User: A phenylalanine stands out on the strands of this target, the type IV secretion system putative lipoprotein virB7 (possibly just one domain of it), and a nanobody is modelled against it.

The target is: MKRIILLLFALLLVTSCSKKEEKFEAFGAEAFAFDIGDGTAEVNATVRVKGFTQTEKDNIYKAAVAYEVDLVKPDSTIRKSVFKFIQKDEKNEPINDVALDTQFSLDSTYKAGTYTLIYRIADKNSDNTLETKVNFDLEW

The starting nanobody is: QVQLQESGGGLVQPGGSLRLSCAASGSISSIRFLGWYRQPPGKQREWVATITSGGQINYADSVKGRFAISRDNAKNTVYLQMNDLKPEDTAVYYCNATWFGGLSWGQGTQVTVSS

What does the site look like?

Advisor: That residue is the target's Phe34, numbering each chain sequentially rather than by an antibody scheme. With Phe32 it forms an aromatic patch under the binder's CDR3. The target's strands also carry Glu42, Asn44 and Thr46, while its Asp101 and Gln103 face CDR2. Every structure and binding outcome here is a computer prediction, not a measurement. Each mutant carries swaps in the binder and is compared with the parent, the best design so far.

User: What does Leu103→Gln do in CDR3?

Advisor: Computed binding goes down sharply. The leucine rests against the target's Phe34, and the mutant has no reliable pose. A polar amide is probably poor cover for that ring.

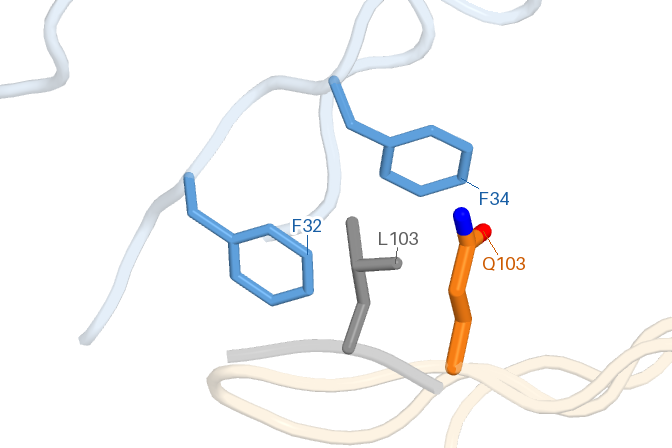
Leu103→Gln near the target's Phe32 and Phe34, with the old side chain gray, the new one orange and target residues blue. In every panel, a dashed line is a polar contact in that particular model; only those that persist from model to model count as bonds in the text.

User: And Gly54→Leu in CDR2 with Phe100→Trp in CDR3?

Advisor: Computed binding goes far down. In the parent, the glycine backbone hydrogen-bonds to the target's Asp101, and the phenylalanine lies across target residues including Glu30, Phe32 and Thr46. The mutant cannot be placed with confidence. Both swaps add bulk, so either might crowd the interface.

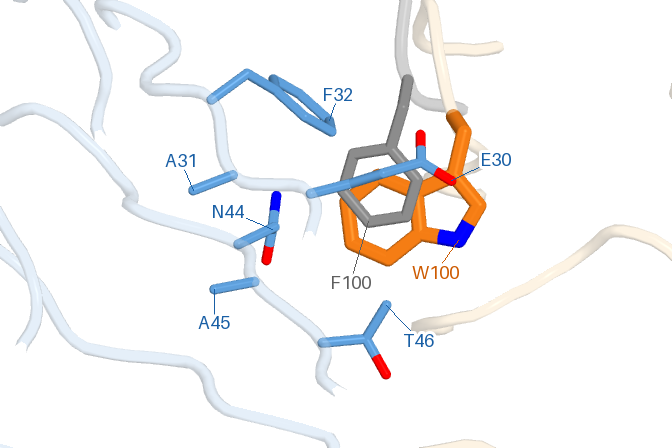
Phe100→Trp beside the target's Glu30, Phe32 and Thr46.

User: What about Phe33→Tyr in CDR1, with Asn96→Ser and Phe100→Trp in CDR3?

Advisor: Down goes computed binding, by a wide margin. The binder's Phe33 ordinarily sits against the target's Asn44, while its Asn96 only grazes the target's Phe34. Both rings grow, but with no dependable pose the blame cannot be divided.

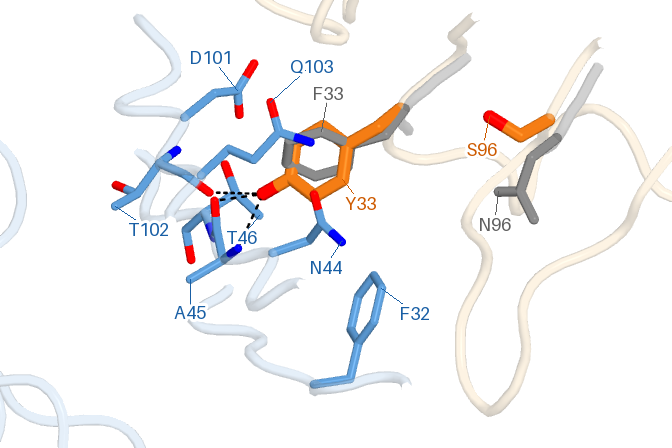
Phe33→Tyr and Asn96→Ser, with the target's Phe32, Asn44 and Ala45.

User: What does Phe33→Tyr do alone?

Advisor: It sends computed binding steeply down. One added hydroxyl on the ring facing the target's Asn44 is enough to leave the pose uncertain. Perhaps that hydroxyl finds no room, or is buried without a hydrogen-bond partner.

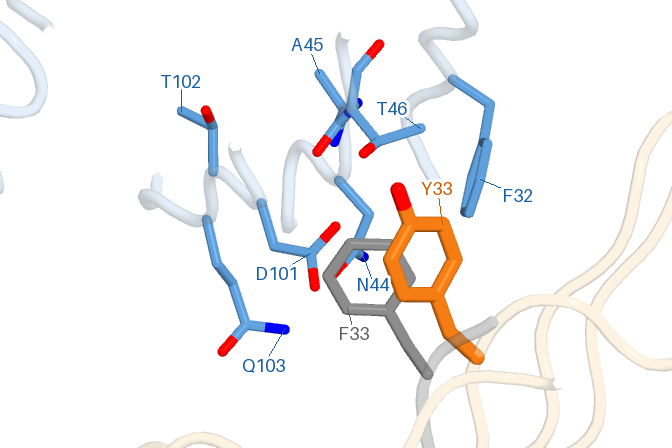
Phe33→Tyr near the target's Asn44, Ala45 and Gln103.

User: Suppose Phe33→Tyr comes with Gln56→Asp in CDR2.

Advisor: Computed binding again goes far down. The parent's Gln56 hydrogen-bonds to the target's Tyr67 and the backbone of its Asp101, and the mutant has no trustworthy pose. Aspartate would bring one negative charge toward another, although the tyrosine swap alone could explain the drop.

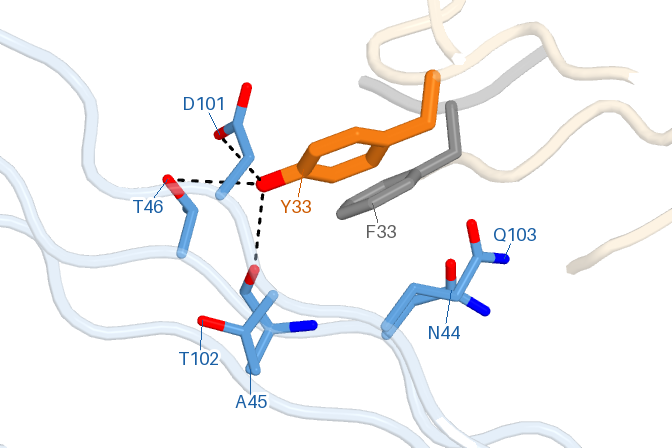
Phe33→Tyr with the target's Asn44, Asp101 and Thr102.

User: And Arg32→Gln with Phe33→Tyr, side by side in CDR1?

Advisor: The pair takes computed binding a long way down. The binder's arginine forms a salt bridge with the target's Asp101 and a hydrogen bond with its Thr46, but also sits near its positive Arg48. Glutamine removes both attraction and repulsion. The pose is unresolved and the tyrosine is present, so little can be said about glutamine itself.

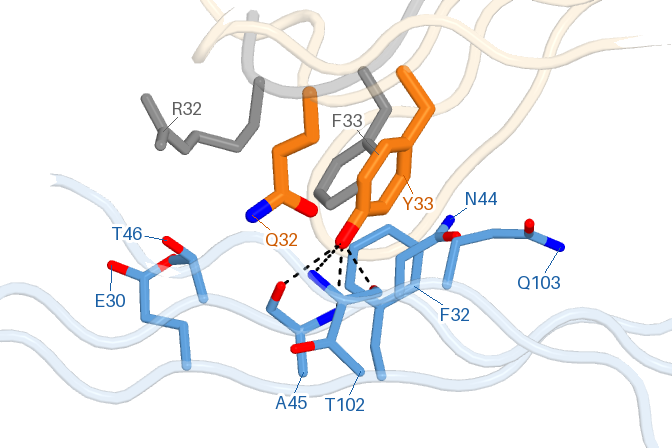
Arg32→Gln and Phe33→Tyr near the target's Glu30, Asn44 and Thr46.

User: How do Asn96→Asp, Thr98→Lys and Phe100→Arg fare in CDR3?

Advisor: Computed binding goes down heavily. The lysine stays against the target's Phe34 and gains a salt bridge to its Glu42, but gives up threonine's contact with its Phe32 and hydrogen bond to its Asn44. The arginine touches the target's Glu30 and Phe32, a smaller footprint than before, and the aspartate makes no lasting contact. One new salt bridge apparently cannot offset the rest.

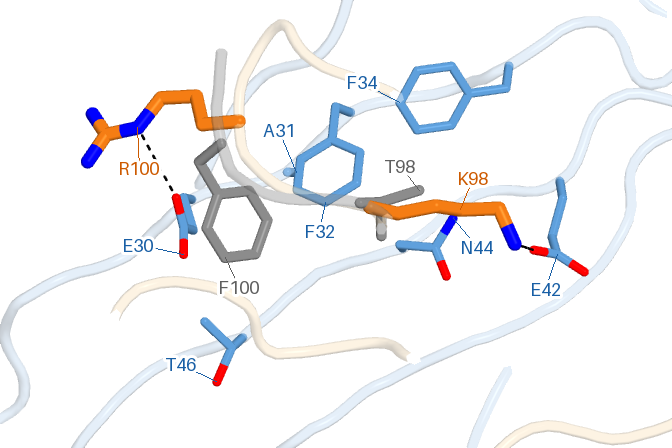
Thr98→Lys and Phe100→Arg with the target's Glu30, Phe32, Phe34 and Glu42.

User: What about Arg32→Ser with Leu103→Asp?

Advisor: With these, computed binding goes far down, and no convincing pose emerges. Serine cannot form the salt bridge to the target's Asp101, and aspartate puts a short, negative side chain where leucine covers the target's Phe34. Either could be costly.

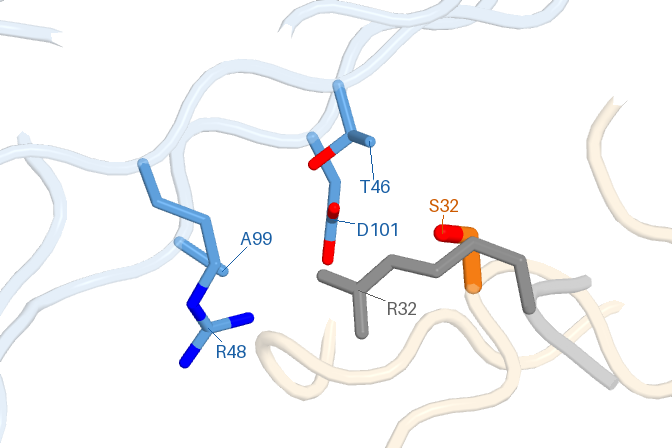
Arg32→Ser near the target's Thr46, Arg48 and Asp101.

User: And Gly54→Asn with Thr98→Val and Trp99→Ser?

Advisor: Computed binding goes down steeply, leaving the placement in doubt. Valine has threonine's shape but no hydroxyl to offer the target's Asn44. Asparagine might disturb the backbone that meets the target's Asp101, and the binder's tryptophan, which only brushes the target's Phe32, might support CDR3 itself. These possibilities cannot be separated.

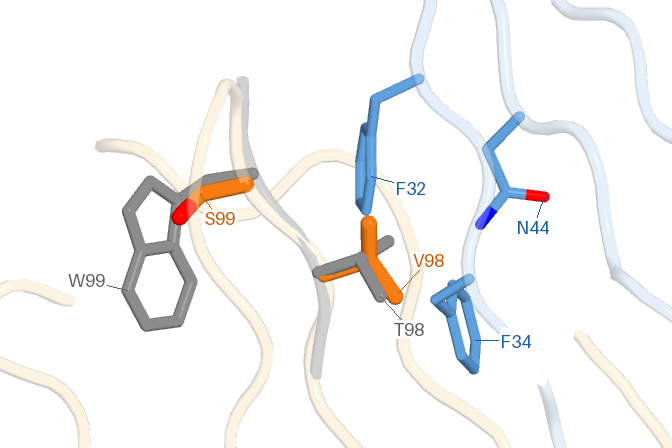
Thr98→Val and Trp99→Ser laid onto the parent's pose, with the target's Phe32, Phe34 and Asn44.

User: What does Thr98→His do by itself?

Advisor: It drives computed binding far down. Threonine fits against the target's Phe32, Phe34 and Asn44, whereas histidine yields no settled pose. The space probably suits something smaller than a ring.

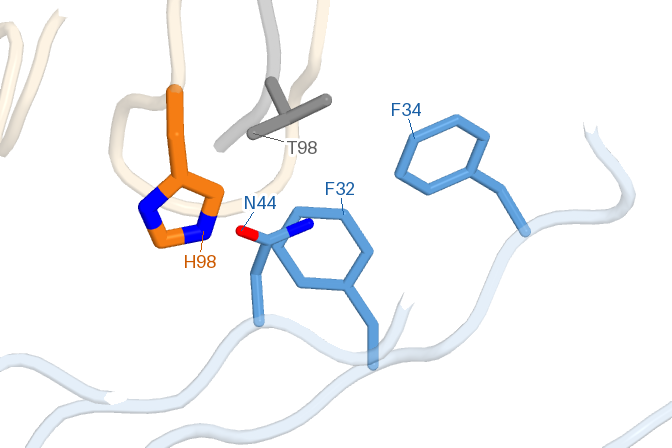
Thr98→His among the target's Phe32, Phe34 and Asn44.

User: And Phe100→Ser by itself?

Advisor: Computed binding goes up, and this mutant becomes the parent. The ring's broad packing gives way to a backbone hydrogen bond with the target's Glu30. Elsewhere, the binder's Tyr37 reaches the target's Phe34 and its Gln44 hydrogen-bonds to the backbone of the target's Gly37, although its Arg32 loses the salt bridge. Shedding the ring may let the nanobody seat itself better.

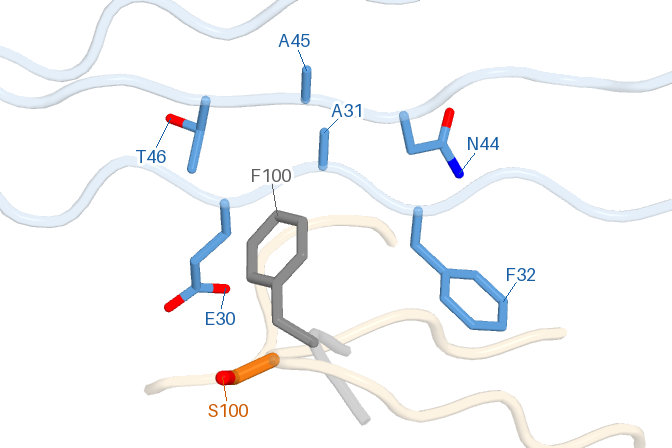
Phe100→Ser beside the target's Glu30, Phe32 and Thr46.

User: What happens with Phe33→Lys?

Advisor: Computed binding goes sharply down. In this parent, the phenylalanine lies against the target's Asn44, Ala45, Asp101 and Thr102. Lysine instead forms a salt bridge with the target's Glu42 and a hydrogen bond with its Gln103, in a different pose. The flat, nonpolar ring seems to help hold the original arrangement.

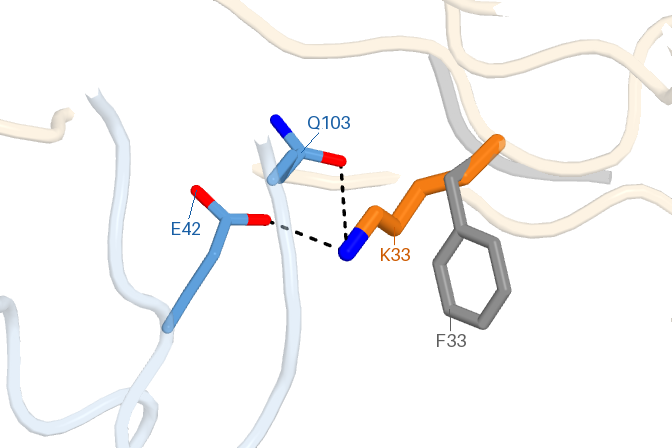
Phe33→Lys with the target's Glu42 and Gln103, the old binder laid onto the new pose.

User: How about Thr50→Leu and Gly54→Ala in CDR2, with Ser100→Ala?

Advisor: Together they push computed binding far down. Leucine still touches the target's Gln103 but loses threonine's hydrogen bond to it. The binder's Ala54 keeps a backbone bond to the target's Asp101 and drops the one glycine makes to its Gln87. The other alanine loses the bond to the target's Glu30. Each swap costs a hydrogen bond, so the damage may be shared.

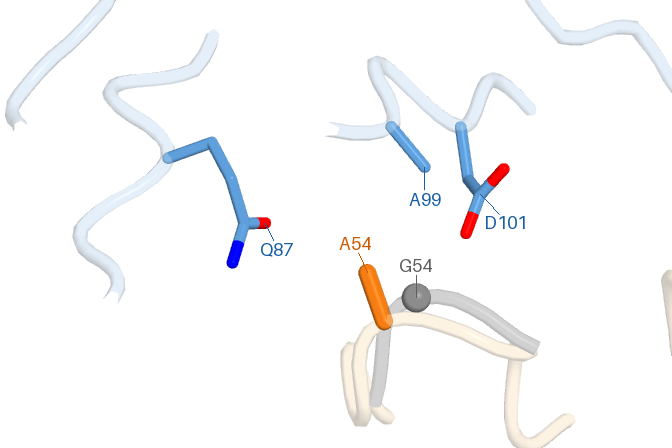
Gly54→Ala near the target's Gln87, Ala99 and Asp101.

User: And Gln56→Phe with Thr98→Ser?

Advisor: Up goes computed binding, and both swaps carry forward. Phenylalanine gives up glutamine's hydrogen bonds and lies against the target's Phe83 and Asp101. Serine keeps the bond to the target's Asn44 and touches both its Phe32 and Phe34, while the binder's Arg32 regains its salt bridge. Ring-to-ring packing is a plausible benefit, but neither swap is seen alone.

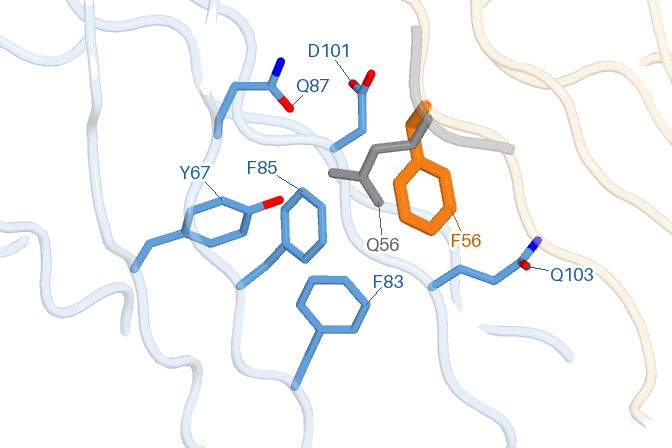
Gln56→Phe with the target's Tyr67, Phe83, Phe85 and Asp101.

User: What do Ser98→Gly and Leu103→Tyr do?

Advisor: Computed binding goes down a great deal. Tyrosine spans the target's Phe32 and Phe34, but glycine loses serine's packing and its bond to the target's Asn44. The binder's Arg32 also shifts its salt bridge from the target's Asp101 to Glu30. Glycine may leave a gap or loosen CDR3, or tyrosine may be too wide.

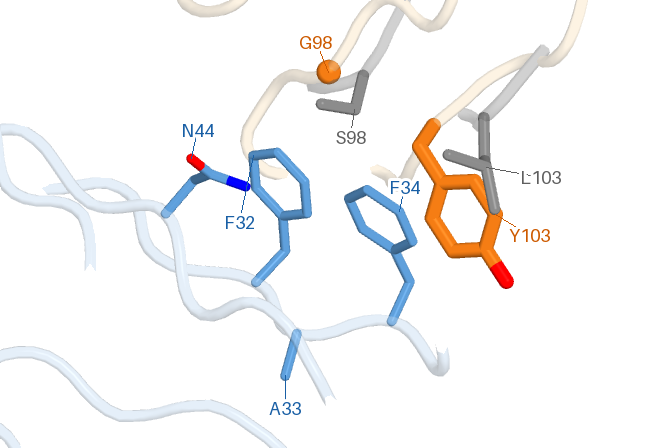
Ser98→Gly and Leu103→Tyr near the target's Phe32, Phe34 and Asn44.

User: What about Ser53→Ala in CDR2, with Ser98→Thr and Leu103→Arg?

Advisor: This time computed binding goes up, giving a new parent. Arginine keeps leucine's contact with the target's Phe34 and adds a salt bridge to its Glu42. The restored threonine touches that same ring, now without the bond to the target's Asn44, and alanine just skims the target's Asp101. Unlike glutamine or aspartate, arginine offers both a long stem and a complementary charge. That may explain the gain, though the swaps come together.

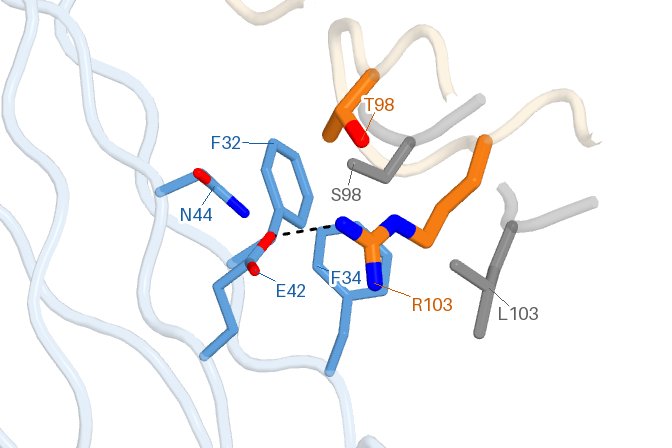
Ser98→Thr and Leu103→Arg with the target's Phe32, Phe34, Glu42 and Asn44.

User: And Ser30→Gly in CDR1, Thr52→Leu in CDR2 and Gly102→Ser in CDR3?

Advisor: Computed binding goes up, so the parent takes on all three. Leucine keeps threonine's contact with the target's Asp101 and extends to its Phe83. The binder's position 30 stays clear of the target, and its position 102 still only grazes the target's Phe34. Extra nonpolar packing is the most visible explanation, but the other swaps could affect loop shape.

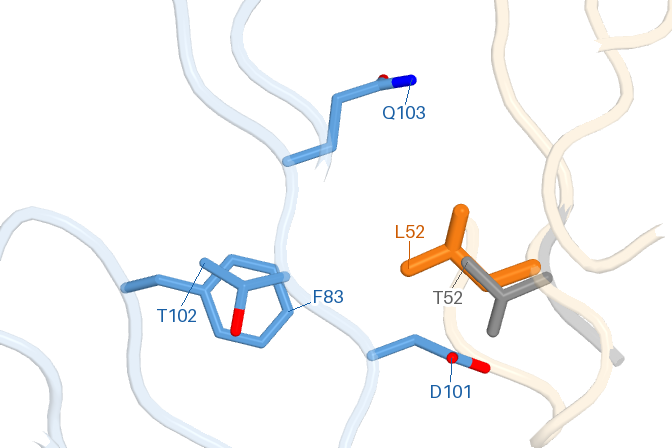
Thr52→Leu near the target's Phe83, Asp101 and Gln103.

User: How do Phe33→Trp, Phe56→Leu and Gly101→Pro fare?

Advisor: They bring computed binding down, so the parent stays. Tryptophan adds hydrogen bonds to the target's Asn44 and Thr102 backbone and reaches its Thr46 and Gln103, but leaves its Asp101. Leucine touches the target's Phe83 and Phe85, as phenylalanine does, and proline settles against the target's Phe32. The contacts look richer and do not explain the decline.

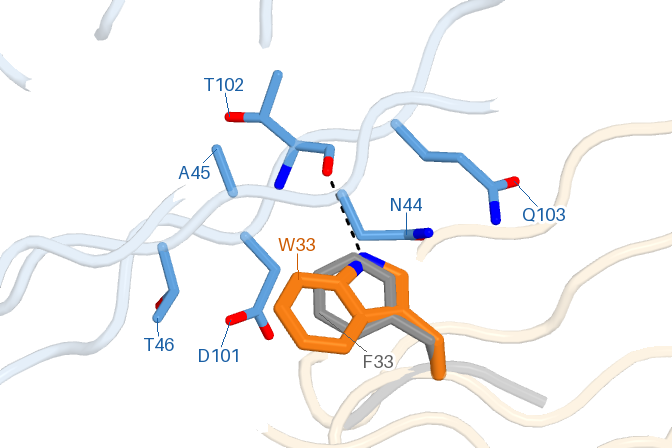
Phe33→Trp with the target's Asn44, Thr46, Thr102 and Gln103.

User: Which design is best overall?

Advisor: The one carrying Ser30→Gly, Thr52→Leu, Ser53→Ala, Gln56→Phe, Phe100→Ser, Gly102→Ser and Leu103→Arg. Its computed binding is far above that of the start, and its interface is predicted with confidence.

Its sequence is: QVQLQESGGGLVQPGGSLRLSCAASGSISGIRFLGWYRQPPGKQREWVATILAGGFINYADSVKGRFAISRDNAKNTVYLQMNDLKPEDTAVYYCNATWSGSRSWGQGTQVTVSS

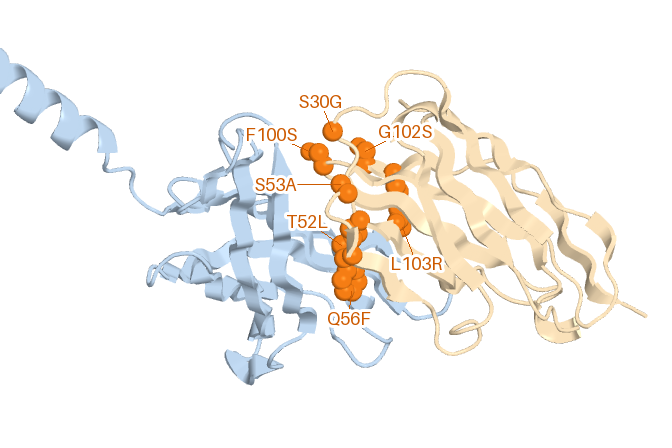
The final complex, with the target pale blue, the binder pale orange and side chains that differ from the start as orange spheres.

User: So what does this target want from a binder?

Advisor: The predictions favor covering its aromatic patches while pairing the nearby acids. The binder's Thr98 and Arg103 cover the target's Phe34, with the arginine also reaching its Glu42. The binder's Leu52 and Phe56 give nonpolar contact with the target's Phe83, and the ring also meets its Phe85. These residues arrive in combinations, so their individual worth is inferred.

The clearest single-swap evidence favors phenylalanine at binder position 33, against the target's Asn44 and Ala45, and a small serine at position 100, by the target's Glu30. The best design also keeps the binder's Arg32 paired with the target's Asp101, its Thr50 bonded to the target's Gln103, its Tyr37 bonded to the target's Glu42, and its Gly54 backbone bonded to the target's Gln87.

In the binder, the predictions argue against tyrosine or lysine at 33, histidine at 98 and glutamine at 103. Less certainly, they discourage any side chain at 54, bulk at 100, and anything but threonine or serine at 98. Added contacts or a new salt bridge are not, by themselves, enough to raise computed binding.